# Designing an antibody Fv against a bacterial SpoVG family protein

The target, a SpoVG family protein: MATPKNIQQDIPTPQVEARIDRLVDGDFKTKAYASATIAGAFAVHGIRIIESDKGRFVSMPQESYQKHGQTKYNDTFHAITAEARTALVEAVNTAYEQKLREQQEQNSQQAMSQQM

The starting Fv, with its heavy chain (HC) and light chain (LC) each numbered sequentially: VH: QVQLVQSGAEVKKPGASVKVSCKASGYTFTFYAINWVRQAPGQGLEWMGEIYPSSGKTYYDEKFQGRVTMTRDTSISTAYMELSRLRSDDTAVYYCARLNLASYRSLDYWGQGTTVTVSS VL: DIQMTQSPSFLSASVGDRVTITCRASQSILNYLAWYQQKPEKAPKRLIYKASSLASGVPSRFSGSGSGTEFTLTISSLQPEDFATYYCQQTLLGKSTFGQGTKLEIK

Predicted starting complex, target first:
């Protein structure tokens, strides 16, 4: 007696491209703001790169509201599958690494000019 | 808690190769580059190169270009450094260390070191 | 390539002393400098990053200063556990370089 197979067609992980909108100077936990283009068709803004003692993580865009005199936050966007979350987080992290290396290269060039 | 655990000591003959592993835990492996730094007996620290686990991109000191290969396996959060055509002056302790880009590329966590001895 | 020169190479001091170790870069590295402590047969431990930022868990008696080409690590009141070798590292160029080290002995 053959066991029935439940064959589900996987939902394709959408293409994600990320970019760093700006780096944050100073000793803040937020290190950068990022945007992502989803499936070549949708743009998500307000993504943050956070660096804390517990490590780096990618924070989804949020909106604030007041409840009983306290500020509360809701995510306005998030991935609902593990595969989509990984694709988004890796794209943002890769863009962040590239941006920091570009800054380092620019700072290196500036330091050489000042020596001259 | 962040840990970098390296493979055990190795004894090699001149002309052989060695591959040292560095297993990361306690953080997202693909978020931080791994640097490799060695220290000959009684000597200072010598940077060898780095790998970005997300892309696999590598950067090597020209002293080691052509002899060193840095790789990673993201499925087991492990970085590798392979040094070929070993010479007696490659005898050293080899460290992996985590690069923190937000701290201006400082090395915030280090492995325990792997002693590689090259002798005839 | 950027040469990093530490001074002194050896330092002997008493518990309670203020100790200063200097690191000089052959060209400007802005504030891309880190300090490490290495005890015998142990891996290095980060003390300072960005020239003057204290790493988490490092005692406040350690401080760093400087920018450009000259940097200092200061221990304000030397403790017995501070016996170690200290290294500076430039982190501006992709090919990172370390100073030759300063061995600190406690009397």
């Amino acid at each position: 007696m053959a066991t029935p197979k439940n064959i589900q067609q996987d939902i394709p992980t959408p293409q994600v491209e990320a970019r760093i909108d700006r780096l944050v100077d100073g000793d803040f936990k937020t290190k950068a703001y990022a945007s992502a283009t989803i499936a070549g068709a949708f743009a998500v803004h307000g993504i943050r790169i956070i660096e804390s003692d517990k490590g780096r993580f990618v924070s989804m865009p949020q909106e604030s509201y007041q409840k009983h005199g306290q500020t509360k936050y809701n995510d306005t966007f998030h991935a609902i599958t593990a595969e989509a979350r990984t694709a988004l987080v890796e794209a943002v992290n890769t863009a962040y690494e590239q941006k920091l290396r570009e800054q380092q290269e620019q700072n290196s060039q500036q330091a050489m000019s000042q020596q001259m | 808690q962040v840990q970098l655990v390296q493979s055990g000591a190795e004894v090699k003959k001149p002309g052989a190769s060695v591959k040292v592993s560095c297993k990361a835990s306690g953080y997202t492996f693909t978020f931080y580059a791994i640097n490799w730094v060695r220290q000959a007996p009684g000597q200072g620290l010598e940077w060898m190169g780095e790998i970005y686990p997300s892309s696999g991109k590598t950067y090597y000191d020209e002293k080691f270009q052509g002899r060193v290969t840095m790789t990673r396996d993201t499925s087991i959060s492990t970085a590798y450094m392979e040094l070929s055509r070993l010479r007696s002056d490659d005898t050293a302790v080899y460290y992996c260390a985590r690069l923190n880009l937000a701290s201006y590329r400082s090395l915030d966590y280090w492995g325990q070191g792997t002693t590689v001895t090259v002798s005839s | 390539d950027i040469q990093m020169t530490q001074s002194p190479s050896f330092l002997s001091a008493s518990v309670g002393d203020r100790v200063t170790i200097t690191c000089r870069a052959s060209q400007s590295i802005l504030n891309y400098l880190a300090w490490y402590q290495q005890k015998p047969e142990k891996a290095p431990k980060r003390l300072i990053y960005k020239a003057s930022s204290l790493a988490s868990g490092v005692p406040s008696r350690f401080s760093g200063s400087g920018s450009g080409t000259e940097f200092t690590l200061t221990i304000s009141s030397l403790q017995p556990e501070d016996f170690a070798t200290y290294y500076c590292q430039q982190t501006l160029l992709g090919k990172s370089t370390f100073g030759q080290g300063t061995k600190l002995e406690i009397k």

None of these binders has been made or assayed, and every structure and outcome is a computed prediction.

## 1. HC Leu101 and LC Ser56

What happens when HC Leu101 to Lys is paired with LC Ser56 to Thr? The CDR-H3 leucine rests against target Glu97 and Leu100, while the CDR-L2 serine only grazes target Asp53.

The candidate is predicted to bind far worse, so the starting design remains the running best. No reliable bound arrangement emerges. Putting a charge in a nonpolar contact may be responsible, though the two mutations are not separated.

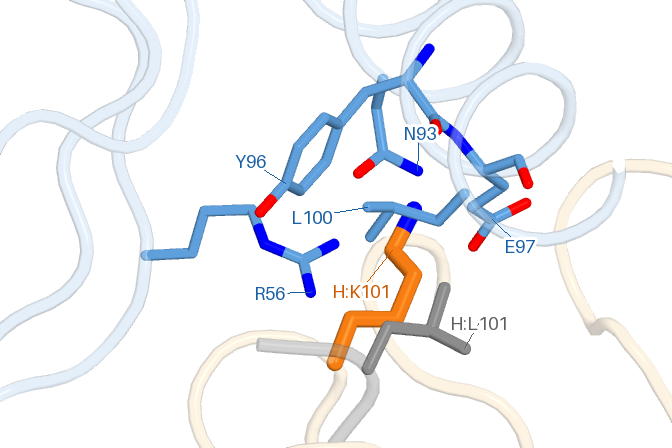
HC Leu101 to Lys, overlaid on the earlier pose near target Glu97 and Leu100, with the old side chain gray, the new one orange and target residues blue. In every panel, a dashed line is a polar contact in that particular model; only those that persist from model to model count as bonds in the text.

## 2. HC Tyr32 and HC Tyr52

How do HC Tyr32 to Asn and HC Tyr52 to Phe fare together? Tyr32, in CDR-H1, lies against target Glu51 and Arg56, hydrogen bonding to the glutamate and the arginine's backbone. Tyr52, in CDR-H2, contacts target Glu97 and Arg101 and hydrogen bonds to the latter.

The pair comes out far behind in the prediction and is dropped. Its placement is uncertain, but shortening one tyrosine and removing the other's hydroxyl probably costs hydrogen bonds.

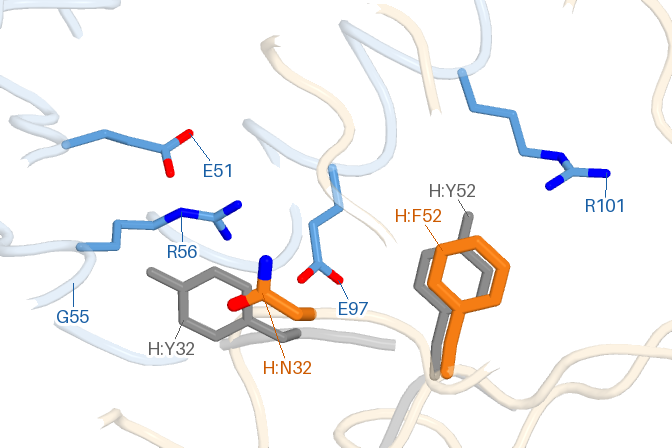
HC Tyr32 to Asn and HC Tyr52 to Phe, with target Glu51, Arg56, Glu97 and Arg101.

## 3. LC Ser56

What does LC Ser56 to Gly do, removing the side chain that brushes target Asp53?

Predicted binding is essentially unchanged, and serine stays. Glycine makes no lasting contact. Elsewhere, HC Thr30 loses a backbone hydrogen bond to target Asn93, and HC Tyr52 loses its packing against target Glu97. These contacts apparently contribute little.

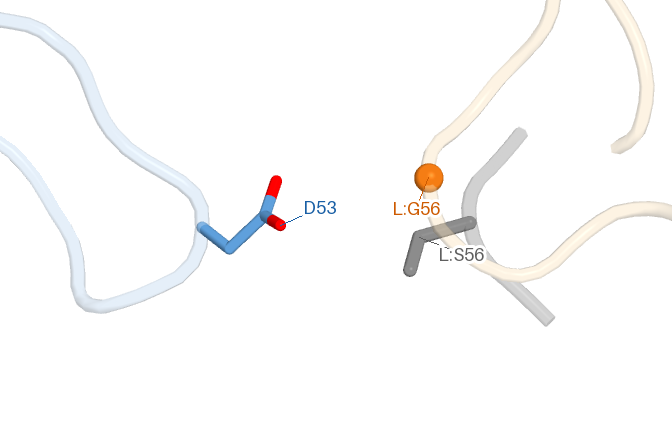
LC Ser56 to Gly beside target Asp53.

## 4. HC Ala102

In CDR-H3, HC Ala102 sits against target Lys31 and Glu51. What follows from HC Ala102 to Met?

The mutation is predicted to diminish binding sharply and is discarded. The Fv finds no dependable position, perhaps because this spot has room for only a small side chain.

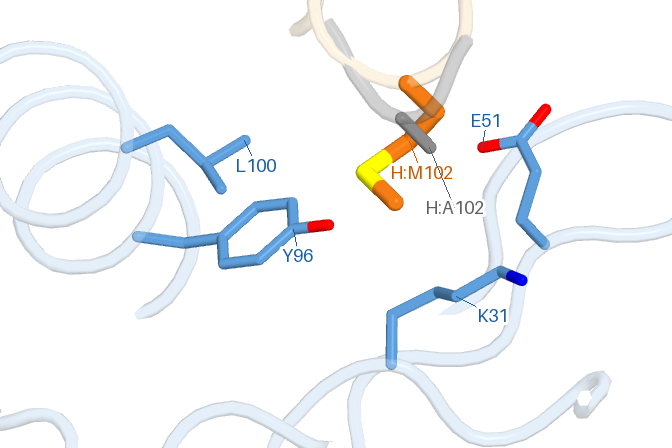
HC Ala102 to Met among target Lys31, Glu51, Tyr96 and Leu100.

## 5. LC Leu30

How does CDR-L1 respond to LC Leu30 to His? The leucine lies along a helix, on target Asn107 and Ala111.

This candidate ranks far worse and is set aside. There is no trustworthy complex to inspect, but a polar ring may match the target alanine's methyl group less well than leucine does.

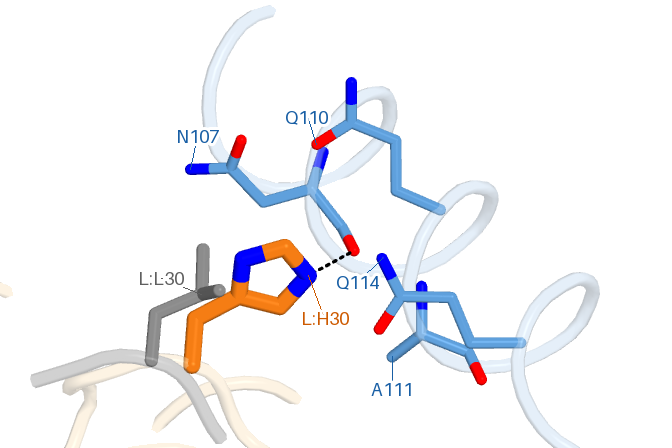
LC Leu30 to His near target Asn107, Gln110, Ala111 and Gln114.

## 6. HC Leu101 and HC Ala102

What if CDR-H3 takes both HC Leu101 to Trp and HC Ala102 to Tyr? The leucine meets target Glu97 and Leu100, and the alanine meets target Lys31 and Glu51.

The prediction puts this candidate far behind, and neither mutation is kept. Its binding mode is unresolved. Adjacent bulky rings plausibly crowd the loop away from the target.

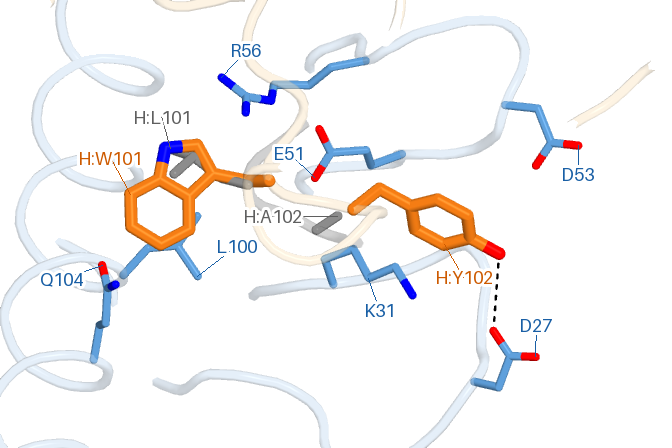
HC Leu101 to Trp and HC Ala102 to Tyr, with target Lys31, Glu51, Arg56 and Leu100.

## 7. HC Leu101 and HC Arg105

What comes of moving a positive charge along CDR-H3, with HC Leu101 to Lys and HC Arg105 to Thr? The leucine touches target Glu97 and Leu100. The arginine touches target Gln104 and lies near the like charge of target Arg101.

The candidate ranks worse, leaving the running best unchanged, and cannot be placed with confidence. Every candidate lacking HC Leu101 has fallen behind, which suggests the leucine matters, although each carries a second mutation.

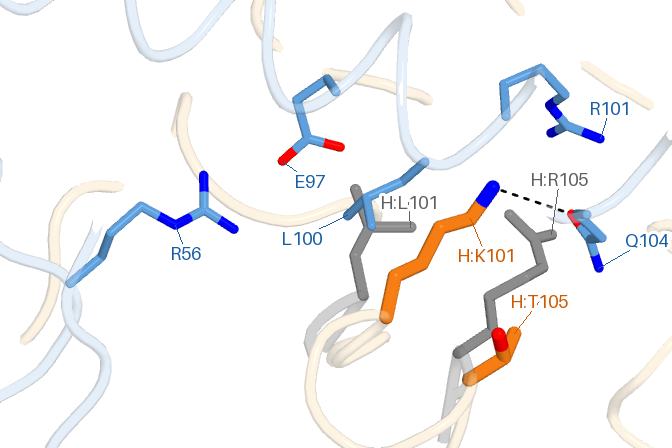
HC Leu101 to Lys and HC Arg105 to Thr near target Glu97, Leu100, Arg101 and Gln104.

## 8. HC Phe31

What is the effect of HC Phe31 to Leu? This CDR-H1 residue nestles among target Arg56, Phe57, Val58, Val89 and Asn93, with a backbone hydrogen bond to Arg56.

The leucine version is predicted to bind worse, so phenylalanine remains. No clear pose forms. Leucine is still hydrophobic, but it may not fill the space between strand and helix as the flat ring does.

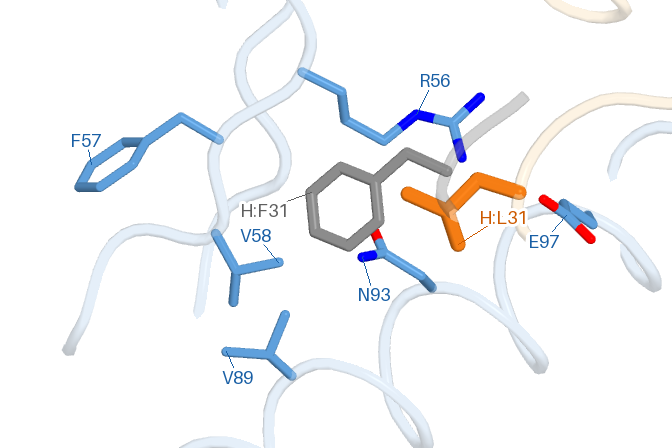
HC Phe31 to Leu among target Arg56, Phe57, Val58, Val89 and Asn93.

## 9. LC Leu92

In CDR-L3, LC Leu92 leans on target Asn107 and Ser108, and its backbone hydrogen bonds to target Gln104. Where does LC Leu92 to Val lead?

It comes out far behind in the prediction and is not retained. The complex is poorly defined. Valine is shorter and branches nearer the backbone, so it may fail to reach the helix.

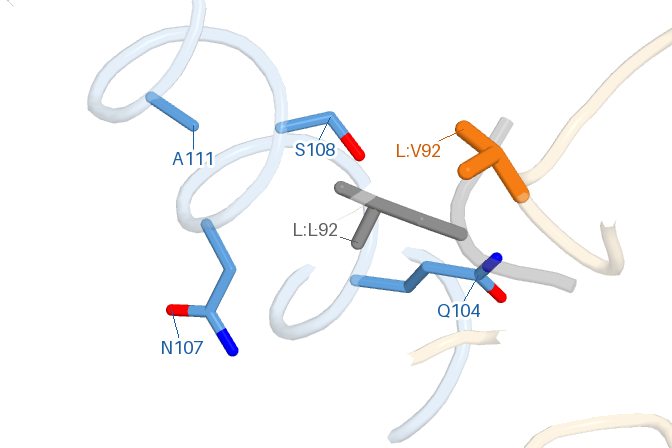
LC Leu92 to Val beside target Gln104, Asn107 and Ser108.

## 10. LC Gln27

What happens with LC Gln27 to His? This CDR-L1 glutamine only skims target Met112 and Gln115.

The mutation is predicted to boost binding and joins the running best. Histidine settles against target Gln115, probably offering a broader, stiffer surface than glutamine. The contacts of HC Thr30 with target Asn93 and HC Tyr52 with target Glu97 drop out, again suggesting that they are dispensable.

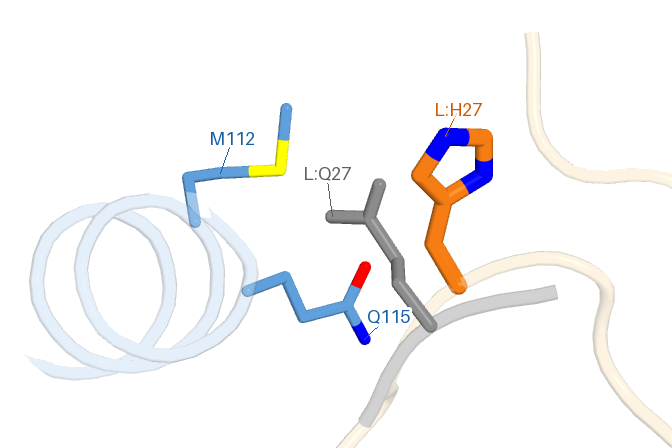
LC Gln27 to His with target Met112 and Gln115.

## 11. LC Leu30

How does LC Leu30 to Asn fare where leucine covers target Asn107 and Ala111?

It ranks far worse than the running best, and leucine stays. No convincing arrangement appears. With histidine and asparagine both behind, this position seems to prefer a nonpolar side chain.

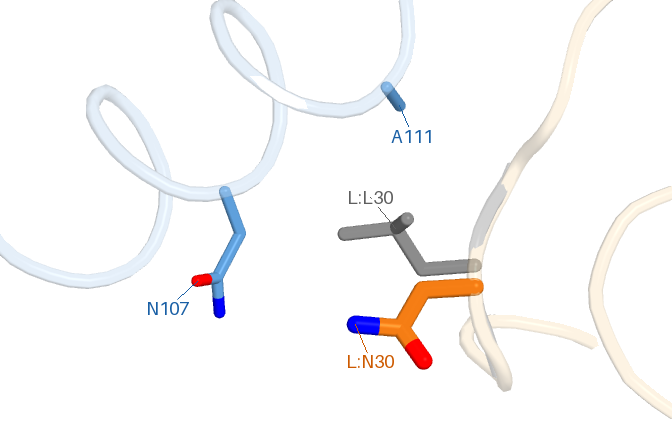
LC Leu30 to Asn beside target Asn107 and Ala111.

## 12. HC Arg105 and LC Ser28

What results from HC Arg105 to Gly together with LC Ser28 to Met? The arginine rests on target Gln104, while the CDR-L1 serine hardly reaches target Ala111 and Gln115.

The pair comes out ahead in the prediction, and both are carried forward. Glycine has no stable contact, while methionine lies on target Ala111. HC Tyr52 gains packing against target Arg101, and LC Thr91 gains a backbone hydrogen bond to target Gln104. The benefit could reflect new nonpolar contact, removal of a charge that started near target Arg101, or both.

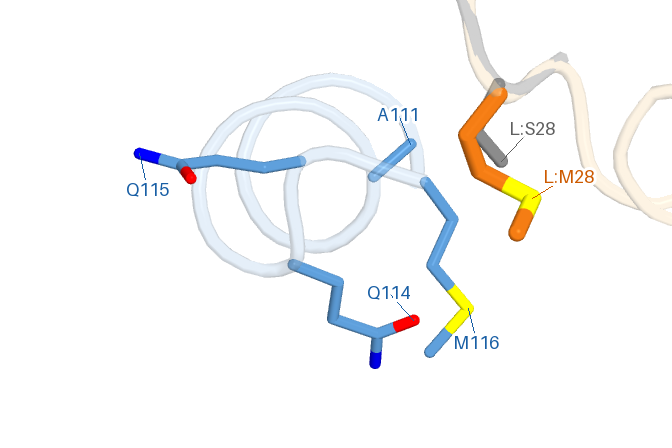
LC Ser28 to Met near target Ala111, Gln114, Gln115 and Met116.

## 13. LC Leu93

What does LC Leu93 to His do in CDR-L3, where leucine contacts target Ser108 and Met112?

The candidate is predicted to bind better and becomes the running best. Histidine keeps both contacts and adds a hydrogen bond to target Ser108, a likely source of the gain. LC His27 now packs against target Met112, and LC Leu92 against target Gln104. In exchange, HC Phe31 loses target Val58, LC Leu30 loses target Ala111, and LC Thr91 loses its hydrogen bond.

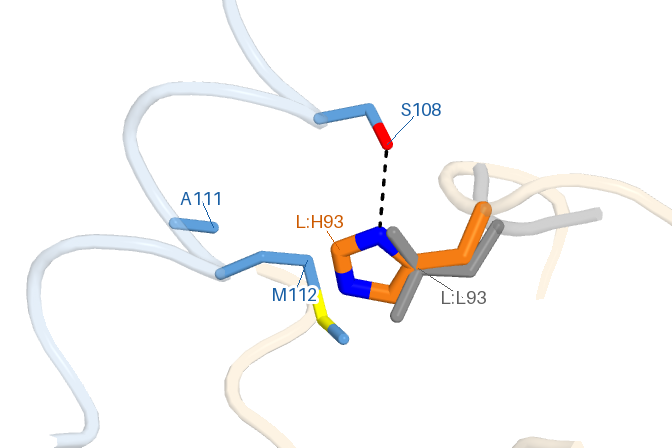
LC Leu93 to His with target Ser108, Ala111 and Met112.

## 14. LC Thr91

LC Thr91, in CDR-L3, now makes only glancing contact with target Gln104. What about LC Thr91 to Tyr?

This is predicted to diminish binding greatly, so threonine is retained. The backbone hydrogen bond to target Gln104 returns, as does packing of HC Ala102 on target Glu51 and LC Leu30 on target Ala111. HC Phe31 loses a backbone hydrogen bond to target Asn93, and LC Leu92 stops packing against target Gln104. These mixed changes do not explain so large a drop.

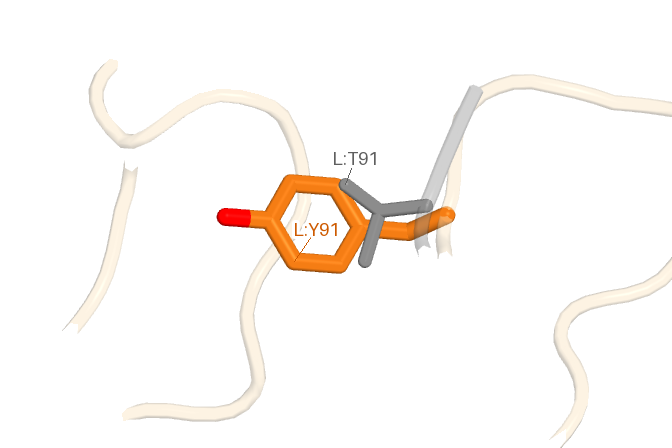
LC Thr91 to Tyr, with no target residue near enough to draw.

## 15. LC Leu92

How does LC Leu92 to Gln compare? The leucine now spans target Gln104, Asn107 and Ser108, keeping its backbone hydrogen bond to Gln104.

Glutamine ranks far worse and is dropped, with no dependable pose. Taken with valine, this suggests that both leucine's reach and its nonpolar character matter.

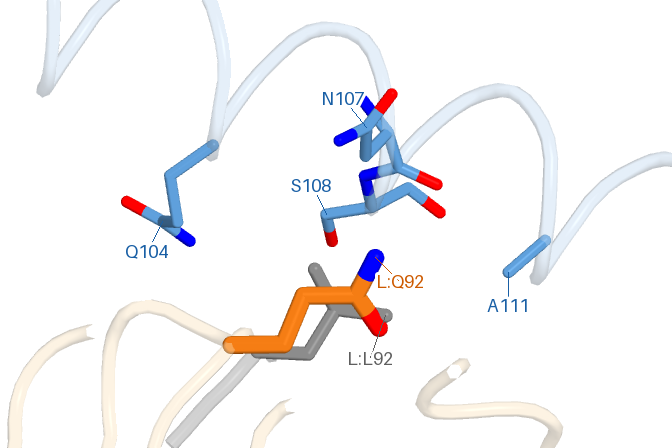
LC Leu92 to Gln, overlaid on the earlier pose beside target Gln104, Asn107 and Ser108.

## 16. HC Phe31

What does an added hydroxyl do in HC Phe31 to Tyr? Phenylalanine currently contacts target Arg56, Val89 and Asn93, with backbone hydrogen bonds to Arg56 and Asn93.

The candidate comes out behind in the prediction and is not kept. Tyrosine still touches target Arg56 and Asn93 but loses Val89 and both hydrogen bonds. Hydrogen bonds from HC Thr30 to target Glu90 and from the LC Met28 backbone to target Gln115 also disappear. The hydroxyl may fit poorly in this partly nonpolar site and shift the Fv.

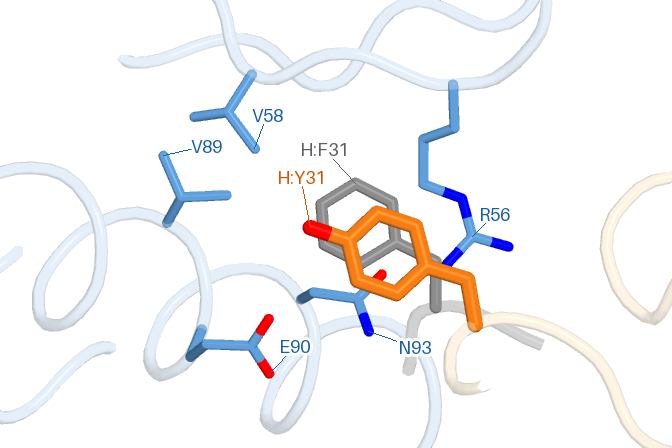
HC Phe31 to Tyr among target Arg56, Val58, Val89, Glu90 and Asn93.

## 17. HC Tyr59

What does removing a hydroxyl do in HC Tyr59 to Phe? This CDR-H2 tyrosine lies against target Arg101.

The two designs rank about level, and tyrosine stays. Phenylalanine holds no persistent contact, so this interaction probably adds little.

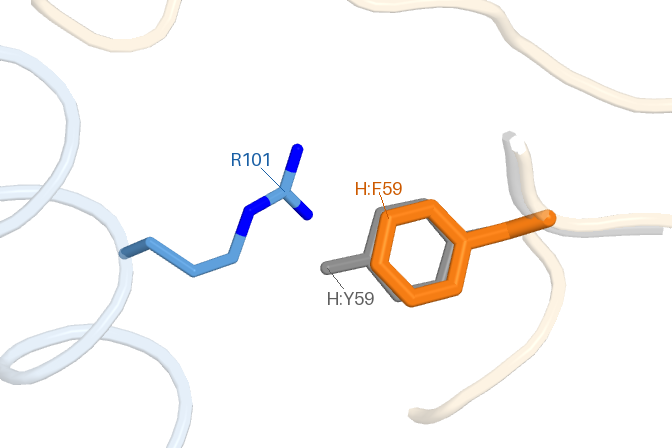
HC Tyr59 to Phe beside target Arg101.

## What the predictions favor

The overall best design carries HC Arg105 to Gly, LC Gln27 to His, LC Ser28 to Met and LC Leu93 to His. It ranks far better than the start, and its interface is predicted with moderate confidence.

Its sequence: VH: QVQLVQSGAEVKKPGASVKVSCKASGYTFTFYAINWVRQAPGQGLEWMGEIYPSSGKTYYDEKFQGRVTMTRDTSISTAYMELSRLRSDDTAVYYCARLNLASYGSLDYWGQGTTVTVSS VL: DIQMTQSPSFLSASVGDRVTITCRASHMILNYLAWYQQKPEKAPKRLIYKASSLASGVPSRFSGSGSGTEFTLTISSLQPEDFATYYCQQTLHGKSTFGQGTKLEIK

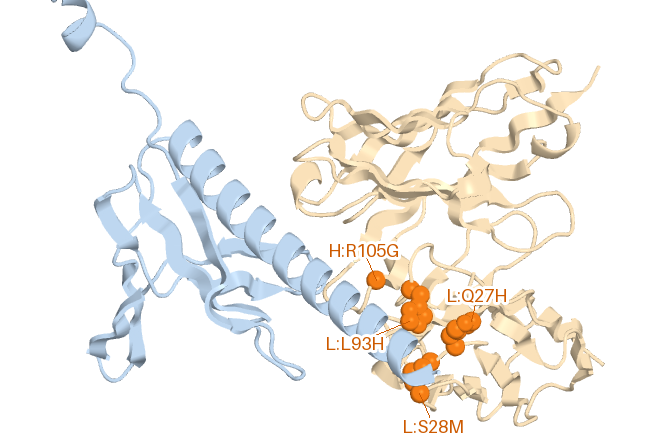
The final complex, with the target pale blue, the binder pale orange and side chains that differ from the start as orange spheres.

The predictions favor a light chain that covers the target helix from Gln104 to Gln115. Leucines at LC 30 and LC 92 supply nonpolar packing around target Asn107. Histidine at LC 27 meets target Met112 and Gln115, and histidine at LC 93 combines packing with a hydrogen bond to target Ser108. Methionine at LC 28 and glycine at HC 105 are favored as a pair.

On the heavy chain, they favor phenylalanine at HC 31 against target Arg56, Val89 and Asn93, and a small residue at HC 102. Paired mutations give weaker support for keeping HC Leu101 against target Glu97 and Leu100, and for the tyrosines at HC 32 and HC 52.

They disfavor bulk at HC 102 or LC 91, polar side chains at LC 30 or LC 92, and even conservative swaps at HC 31 and LC 92. The predicted gains come from preserving that core while adding contact along the target's C-terminal helix.